What does an acidic surface ask of a binder?

Look first at the surface to be covered: a patch rich in aspartate and glutamate, interrupted by a few methionines and aromatic rings. It belongs to a lipocalin-like domain-containing protein from Cyanobacteriota, and the binder facing it is an 89-residue minibinder that lays two helices across it.

The target sequence: MSVTKLEKAEADHGFIGIWHIYEMSEWDEDYFNMETQAYIEIQADNSGDFQFGLVSGYIDGYIEQTGDKERLSFTWEGQDEMDEANGSGWLELNGDDDVEGLIGFHMGDRSTFQAKRAS

The starting binder: NLALILFYAYLRAVLRQTYRAISREFRRRERAYRRRARRARGNREERRRIRAEMRADRARKWAVKRAYRRAYQALFREEKYLQRQAQQQ

Where do the charges lie? On the target, D28 and D30 sit near one edge with Y31, M34 and E35. D80, E81, M82 and D83 form the middle, and F105, M107, G108 and D109 lie beyond them. The binder answers largely with basic residues. From helix 1, R16 pairs with E81, while Y19 and S23 hydrogen-bond to D83. From helix 2, K65, R66, R69 and R77 form salt bridges with target aspartates, W62 covers F105 and G108, and Y72 and F76 rest against M34. Every structure here, and every rise, fall or tie in binding, is a computed estimate, not a measurement.

Begin in the middle of helix 2, where the binder's K65 lies against D80 and forms salt bridges with D80 and D83. Is the K65E variant a tighter or a looser binder than the parent sequence? Much looser, by prediction, so K65 stays. The model no longer settles on a convincing bound arrangement. The likely reason is charge: a glutamate would repel the two aspartates that the lysine attracts.

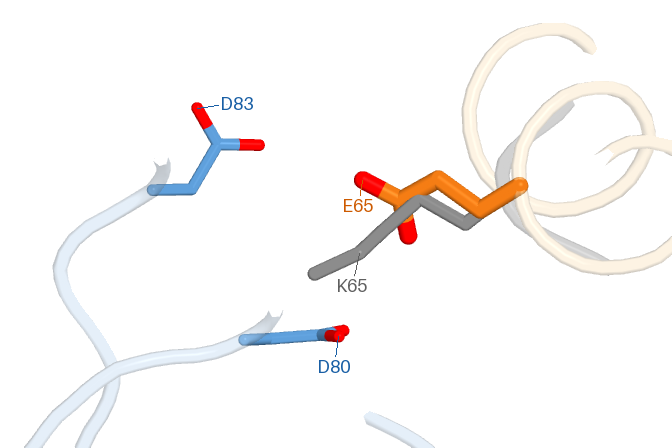
Close-up of K65E, with the old side chain in gray, the new one in orange and the target's D80 and D83 in blue. These views use one predicted model apiece and draw its polar contacts as dashes; the text goes by what most predictions agree on, which may be fewer bonds.

Perhaps the trouble is only the negative charge. Were the binder to carry K65L, a neutral swap at the same place, how would it fare? Far worse than the parent sequence, the model expects, and the lysine is kept again. Here too there is no trustworthy bound arrangement. Leucine repels nothing, but it cannot form a salt bridge either, which suggests that the positive charge itself matters beside D80 and D83.

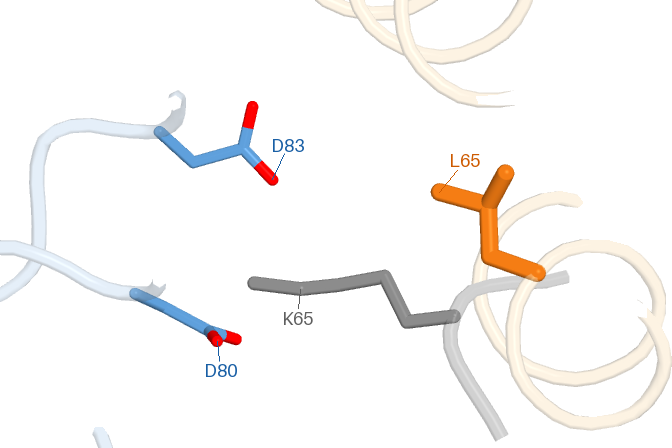
K65L, laid onto the earlier design's pose, beside the target's D80 and D83.

Now move to helix 1, where the binder's R27 only grazes M82 and D83. What should we predict for R27Q? Stronger engagement, according to the model, so the swap is carried forward and the parent sequence now has Q27. Yet the glutamine makes no lasting contact with the target, and no other contact changes. The contacts do not explain the gain. They show only that this arginine's light touch was dispensable.

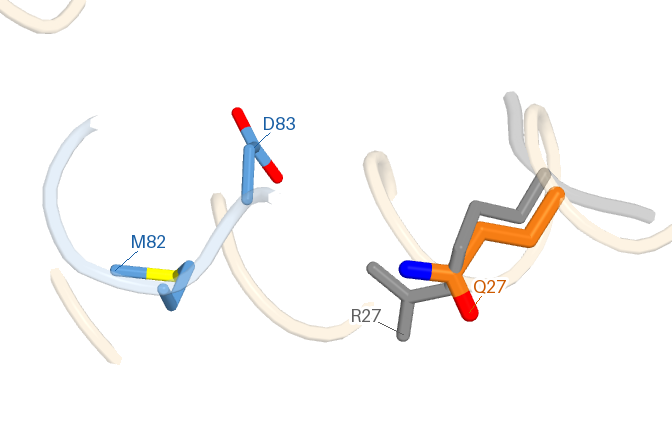
R27Q on helix 1, with the target's M82 and D83.

Return to helix 2. The binder's Y68 lies against E81 and hydrogen-bonds to it. What consequence does Y68R have for binding? Binding becomes much stronger, by prediction, and R68 joins the parent sequence. The arginine forms a salt bridge with E81. Nearby, S23 now touches M82, and Y72 contacts E81 and hydrogen-bonds to it. A plausible reading is that a positive charge suits this glutamate better than a neutral ring does.

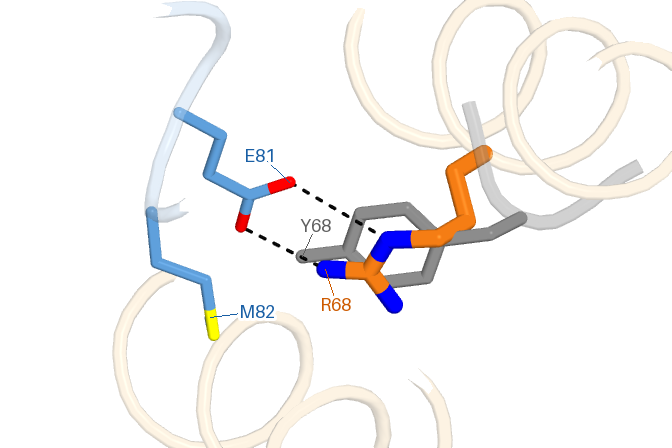
Y68R on helix 2, with the target's E81 and M82.

What about a residue that touches nothing? The binder's E30, on helix 1, has no lasting contact with the target. Is the E30D variant tighter or looser? Neither: predicted affinity roughly matches that of the parent sequence, which keeps E30. Aspartate makes no contact either, and it carries the same charge on a slightly shorter side chain, so a near tie is unsurprising.

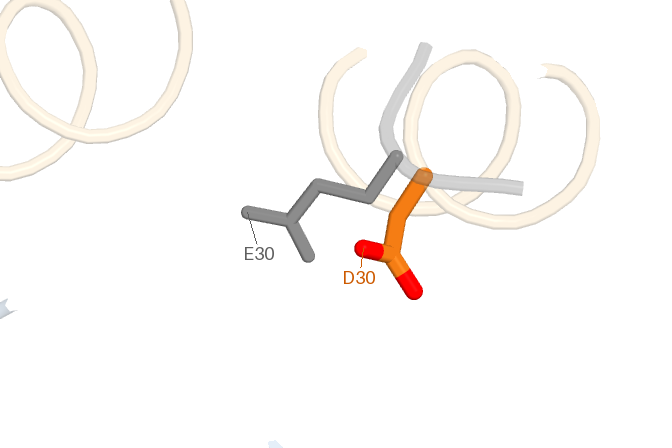
E30D on helix 1, where no target residue is close enough to be drawn.

The binder's Y72, on helix 2, touches Y31, M34, L54 and E81, and also hydrogen-bonds to E81. How would the binder fare with Y72F, which removes only the hydroxyl? Worse than the parent sequence, the model expects, so the tyrosine stays. Phenylalanine still covers Y31 and M34 but loses its contacts with L54 and E81, and R16 loses its contact with M82. The missing hydroxyl, and with it the hydrogen bond to E81, probably accounts for part of the cost.

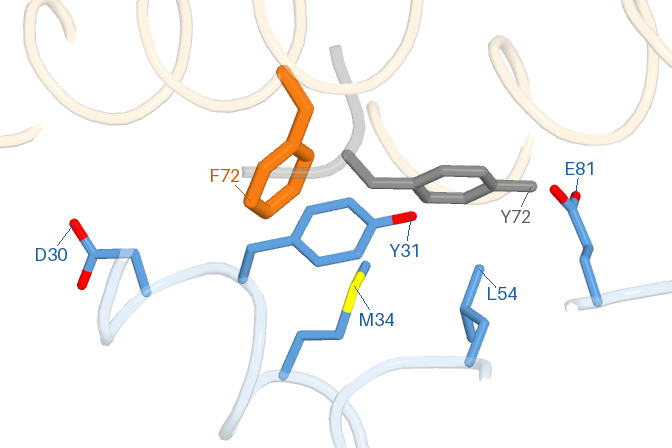
Y72F on helix 2, with the target's D30, Y31, M34, L54 and E81.

The binder's K61, one helical turn before K65, just brushes D83. Can so slight a contact matter? Predict the consequence of K61E. Much weaker engagement, says the model, and K61 is retained. The glutamate has no lasting contact of its own. R68 gains a salt bridge with D80, but Y19 loses its packing against D83, and R20 and S23 lose theirs against M82. Placing a negative charge near D83 is a likely source of the trouble.

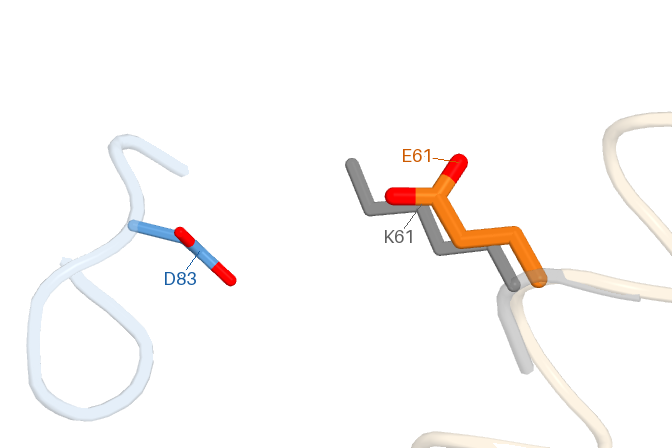
K61E on helix 2, with the target's D83.

Near the start of helix 2, the binder's M54 rests against the target's M107. What consequence does M54P have for binding? Binding becomes much weaker, by prediction, and the methionine stays. The contact with M107 disappears, R58 loses its hydrogen bond to the backbone of H106, and Y72 no longer packs against E81. Proline fits poorly within a helix, so the harm may come from the helix as much as from the lost contact.

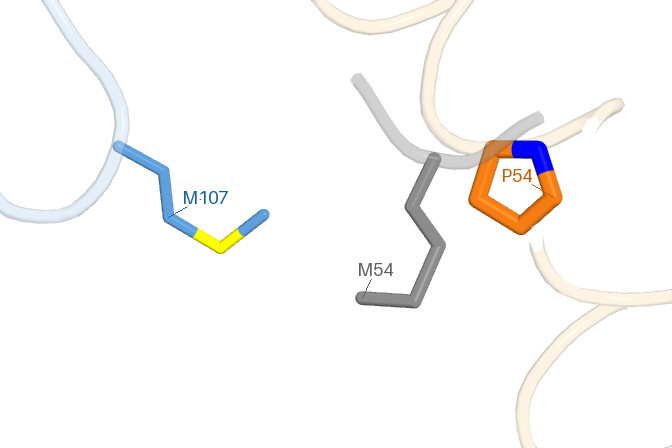
M54P on helix 2, with the target's M107.

Take two swaps together: R38E, on helix 1 and away from the target, and W62Y, on helix 2 where the tryptophan covers F105, G108 and D109. Is this variant tighter or looser? Neither, as far as the model can tell, and the parent sequence stands unchanged. Y62 keeps all three of W62's contacts, presumably because it is still a large aromatic side chain. K65 also gains packing and a hydrogen bond to the backbone of D80. Since the swaps came together, a small effect of one could hide an opposite effect of the other.

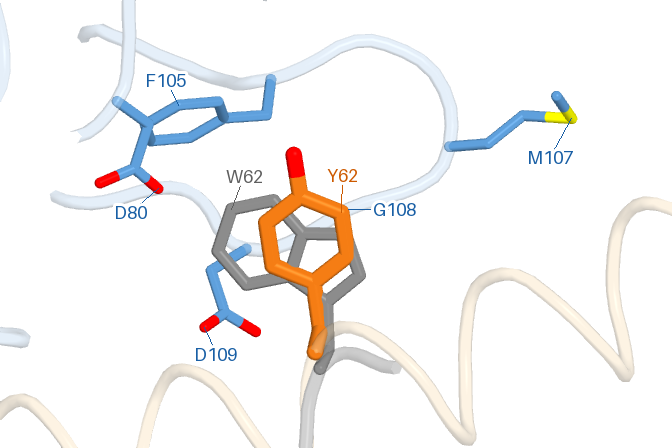
W62Y on helix 2, with the target's D80, F105, M107, G108 and D109.

Late in helix 2, the binder's R77 forms salt bridges with D28 and D30. How would the binder fare with R77Y? Far worse than the parent sequence, by prediction, so the arginine remains. The tyrosine still lies against D30 but forms no salt bridge. Elsewhere, K80 loses its salt bridge with D30, R16 its contact with M82, and R58 its hydrogen bond to the backbone of H106. The lost positive charge is the simplest explanation: packing alone does not replace it between two aspartates.

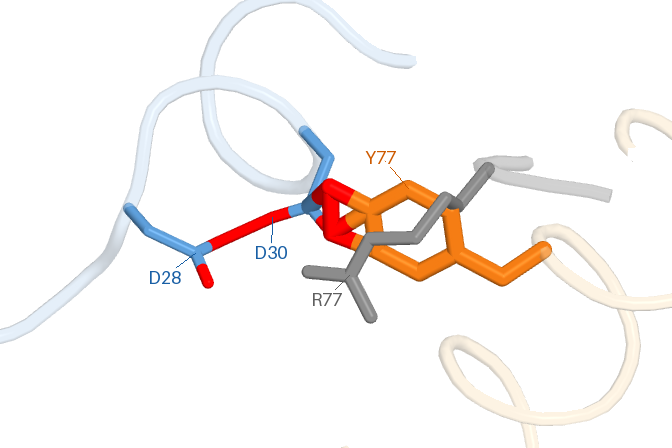
R77Y on helix 2, with the target's D28 and D30.

Now a position on helix 1 where an arginine meets a greasy neighbor. The binder's R20 packs against M82. Would R20M, methionine against methionine, help? Predict the consequence. Much weaker engagement, the model says, and R20 stays for now. M20 still packs against M82, while R16 loses its contact with that residue and Q73 loses its contact with D28. These modest changes do not clearly explain so large a predicted drop.

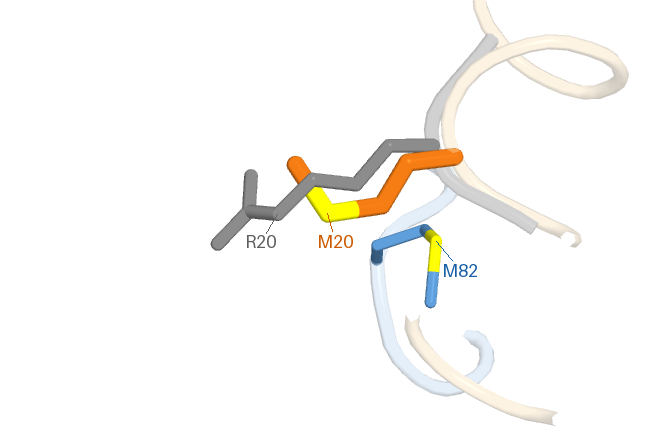
R20M on helix 1, with the target's M82.

The binder's Q73, on helix 2, touches D28. What consequence does Q73Y have? Binding becomes much weaker, by prediction, and glutamine is kept. That may surprise you, because Y73 gains contacts: it hydrogen-bonds to D28 and D30 and packs against both, and against Y31. But Y72 loses its packing and hydrogen bond to E81, and F76 loses its contact with D30. Perhaps the bulkier side chain displaces its neighbors.

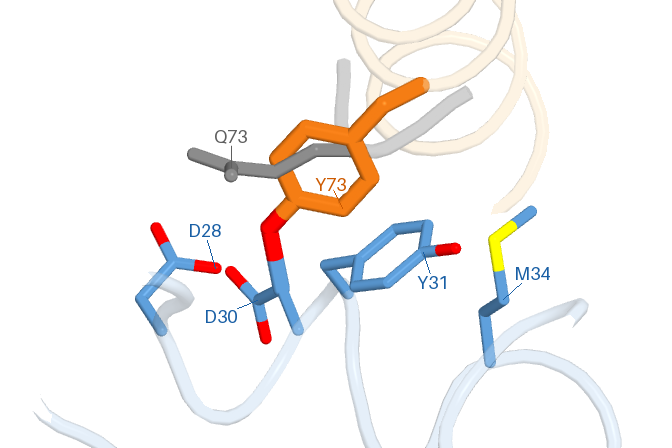
Q73Y on helix 2, with the target's D28, D30, Y31 and M34.

Go back to K61. Glutamate failed there, so is K61R, which keeps the positive charge, tighter or looser? Looser, the model predicts, though not as drastically as with glutamate, and the lysine stays. R61 even forms a salt bridge with D83, where K61 only brushed it. The contacts do not account for this result. A new salt bridge is evidently no guarantee of a better prediction.

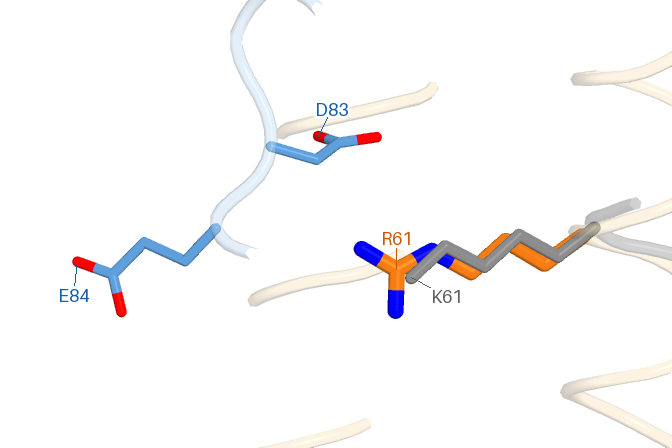
K61R on helix 2, with the target's D83 and E84.

Consider another pair: R20I, facing M82 from helix 1, and E79I, late in helix 2 with no lasting target contact. How would the binder fare with both? Better than the parent sequence, the model expects, so both are carried forward. I20 still packs against M82, and I79 touches nothing on the target. K65 gains packing against D80, while R69 loses its salt bridge with D109. Which swap helps? We cannot say. R20M alone fared badly, so a greasy side chain at position 20 is not a sufficient explanation.

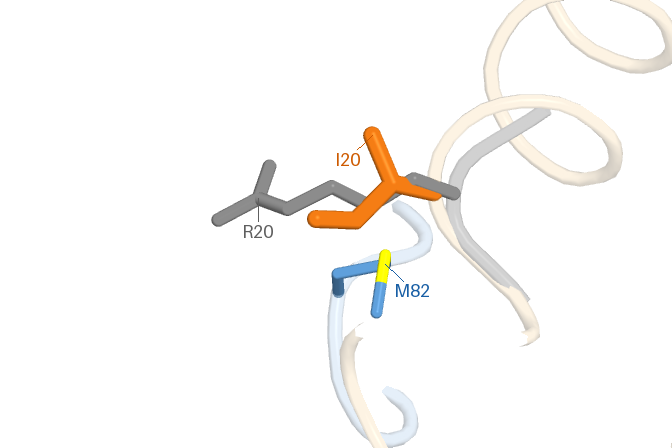
R20I on helix 1, with the target's M82.

Next come A59Q, at a helix 2 position without target contact, and R69D, where the arginine packs against W27 and Y31 and bridges to D80. What should we predict for the pair? Much weaker engagement, according to the model, and neither swap is kept. D69 still touches W27 and Y31, and hydrogen-bonds to both, but the salt bridge with D80 is gone. K61 and R68 gain salt bridges with D83 and D80, while Y19 and S23 lose contact with M82, and K65 with D80. Reversing the charge beside D80 is a likely problem, though A59Q is not separated from it.

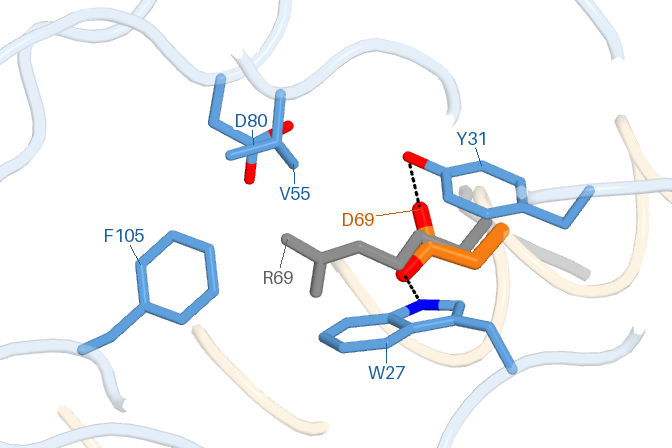
R69D on helix 2, with the target's W27, Y31, V55, D80 and F105.

Near the start of helix 1, the binder's R12 rests against M34 and forms a salt bridge with E35. What consequence does R12Y have? Binding becomes weaker, by prediction, and the arginine stays. Y12 still covers M34, but its neutral side chain cannot form the salt bridge with E35, a likely part of the cost. R16 gains a salt bridge with E81, while R69 loses its own with D80 and Q73 its contact with D30.

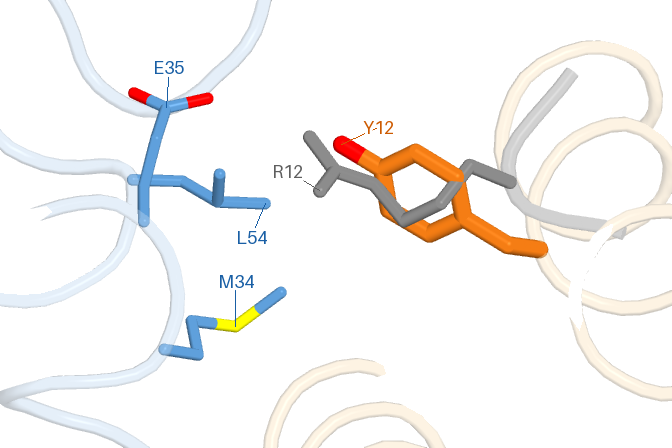
R12Y on helix 1, with the target's M34, E35 and L54.

The binder's S23, in helix 1, packs against M82 and hydrogen-bonds to D83. Is the S23P variant tighter or looser? Much looser, by prediction, so serine is kept. The model offers no dependable bound arrangement. As at position 54, proline's poor fit within a helix is a reasonable suspect.

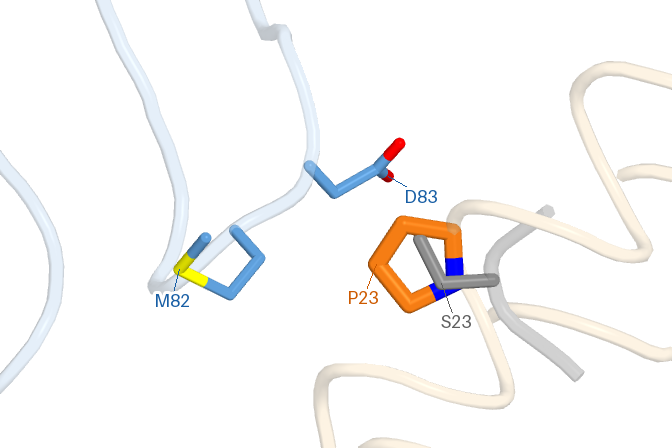
S23P on helix 1, with the target's M82 and D83.

Suppose the binder carries A3L, at a helix 1 position without target contact, together with F76H, on helix 2 where the phenylalanine covers D30 and M34. How would it fare? Far worse than the parent sequence, the model expects, and both swaps are dropped. H76 still touches D30 and M34. R16 gains packing against E81 and Q73 a hydrogen bond to D28, while K65 loses its packing against D80. Histidine is more polar than phenylalanine, which may suit M34 less well, but the pair leaves the blame unassigned.

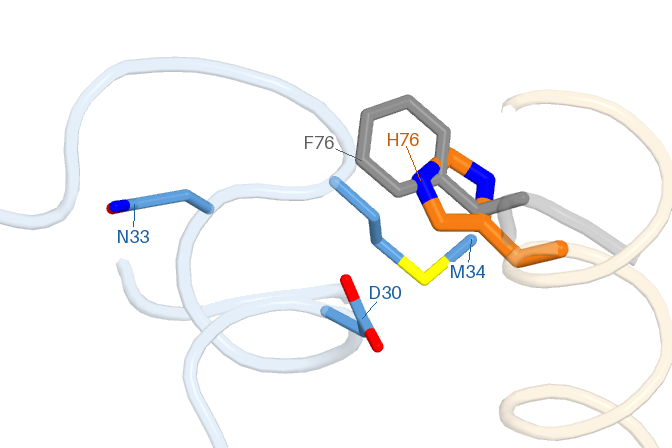
F76H on helix 2, with the target's D30, N33 and M34.

Finally, combine R12V with R68F, removing the arginines that bridge to E35 and E81. Predict the consequence. Much weaker engagement, says the model, and both arginines stay. Neither new side chain keeps a lasting contact. R16 partly compensates, with salt bridges to E35 and E81 and packing against L54, but K65 loses its contact with D80 and Q73 its contact with D30. Losing two positive charges opposite acids is the likely reason, though the share due to each is unknown.

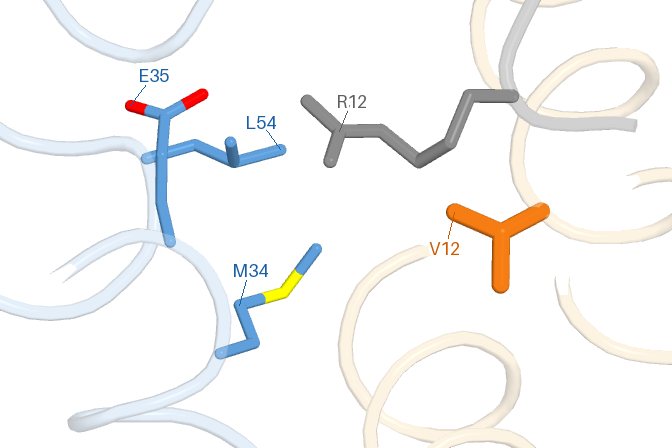
R12V on helix 1, with the target's M34, E35 and L54.

So which design is the overall best? It is the parent sequence as it now stands, carrying R27Q, Y68R, R20I and E79I, and it is predicted to bind far better than the starting binder.

The final binder: NLALILFYAYLRAVLRQTYIAISREFQRRERAYRRRARRARGNREERRRIRAEMRADRARKWAVKRARRRAYQALFREIKYLQRQAQQQ

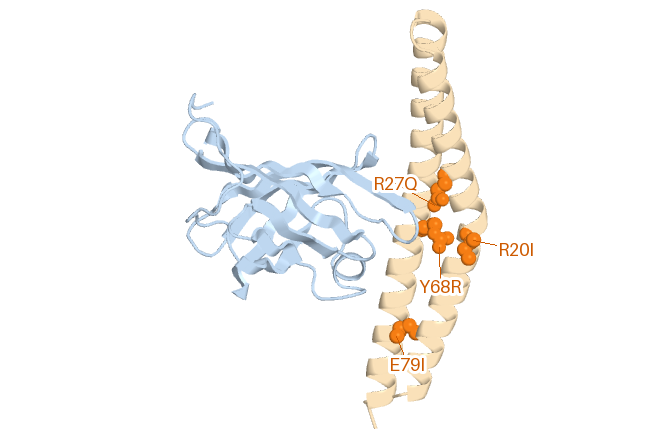
The whole final complex, with the target in pale blue, the binder in pale orange, and the side chains that differ from the start as orange spheres.

What, then, does this target want from a binder? Above all, the predictions favor positive charge placed opposite its acids. On the binder, that means lysine at 65 for D80 and D83, and arginine at 68 for E81, at 77 for D28 and D30, and at 12 for E35. Arginine at 69, near D80, looks valuable too, though its replacement was tried only alongside another swap. Position 61 favors lysine over both glutamate and arginine, so charge is not the whole story.

Between the charges, the predictions favor tyrosine at 72, whose ring covers Y31 and M34 and whose hydroxyl serves E81. A large aromatic at 62 suits F105 and G108, with tryptophan and tyrosine looking about equal in the one paired test. Phenylalanine at 76 is the safer choice beside M34, again on paired evidence. Glutamine at 73 is favored over a bulkier tyrosine, despite the tyrosine's extra contacts. At 20, isoleucine is favored only in company with E79I, and methionine is not favored.

What should be avoided? Acidic side chains facing the aspartates, neutral replacements for the arginines and lysine that bridge to acids, and proline at helix positions 23 and 54. And count contacts with caution: some swaps that gained them were still predicted to bind less well.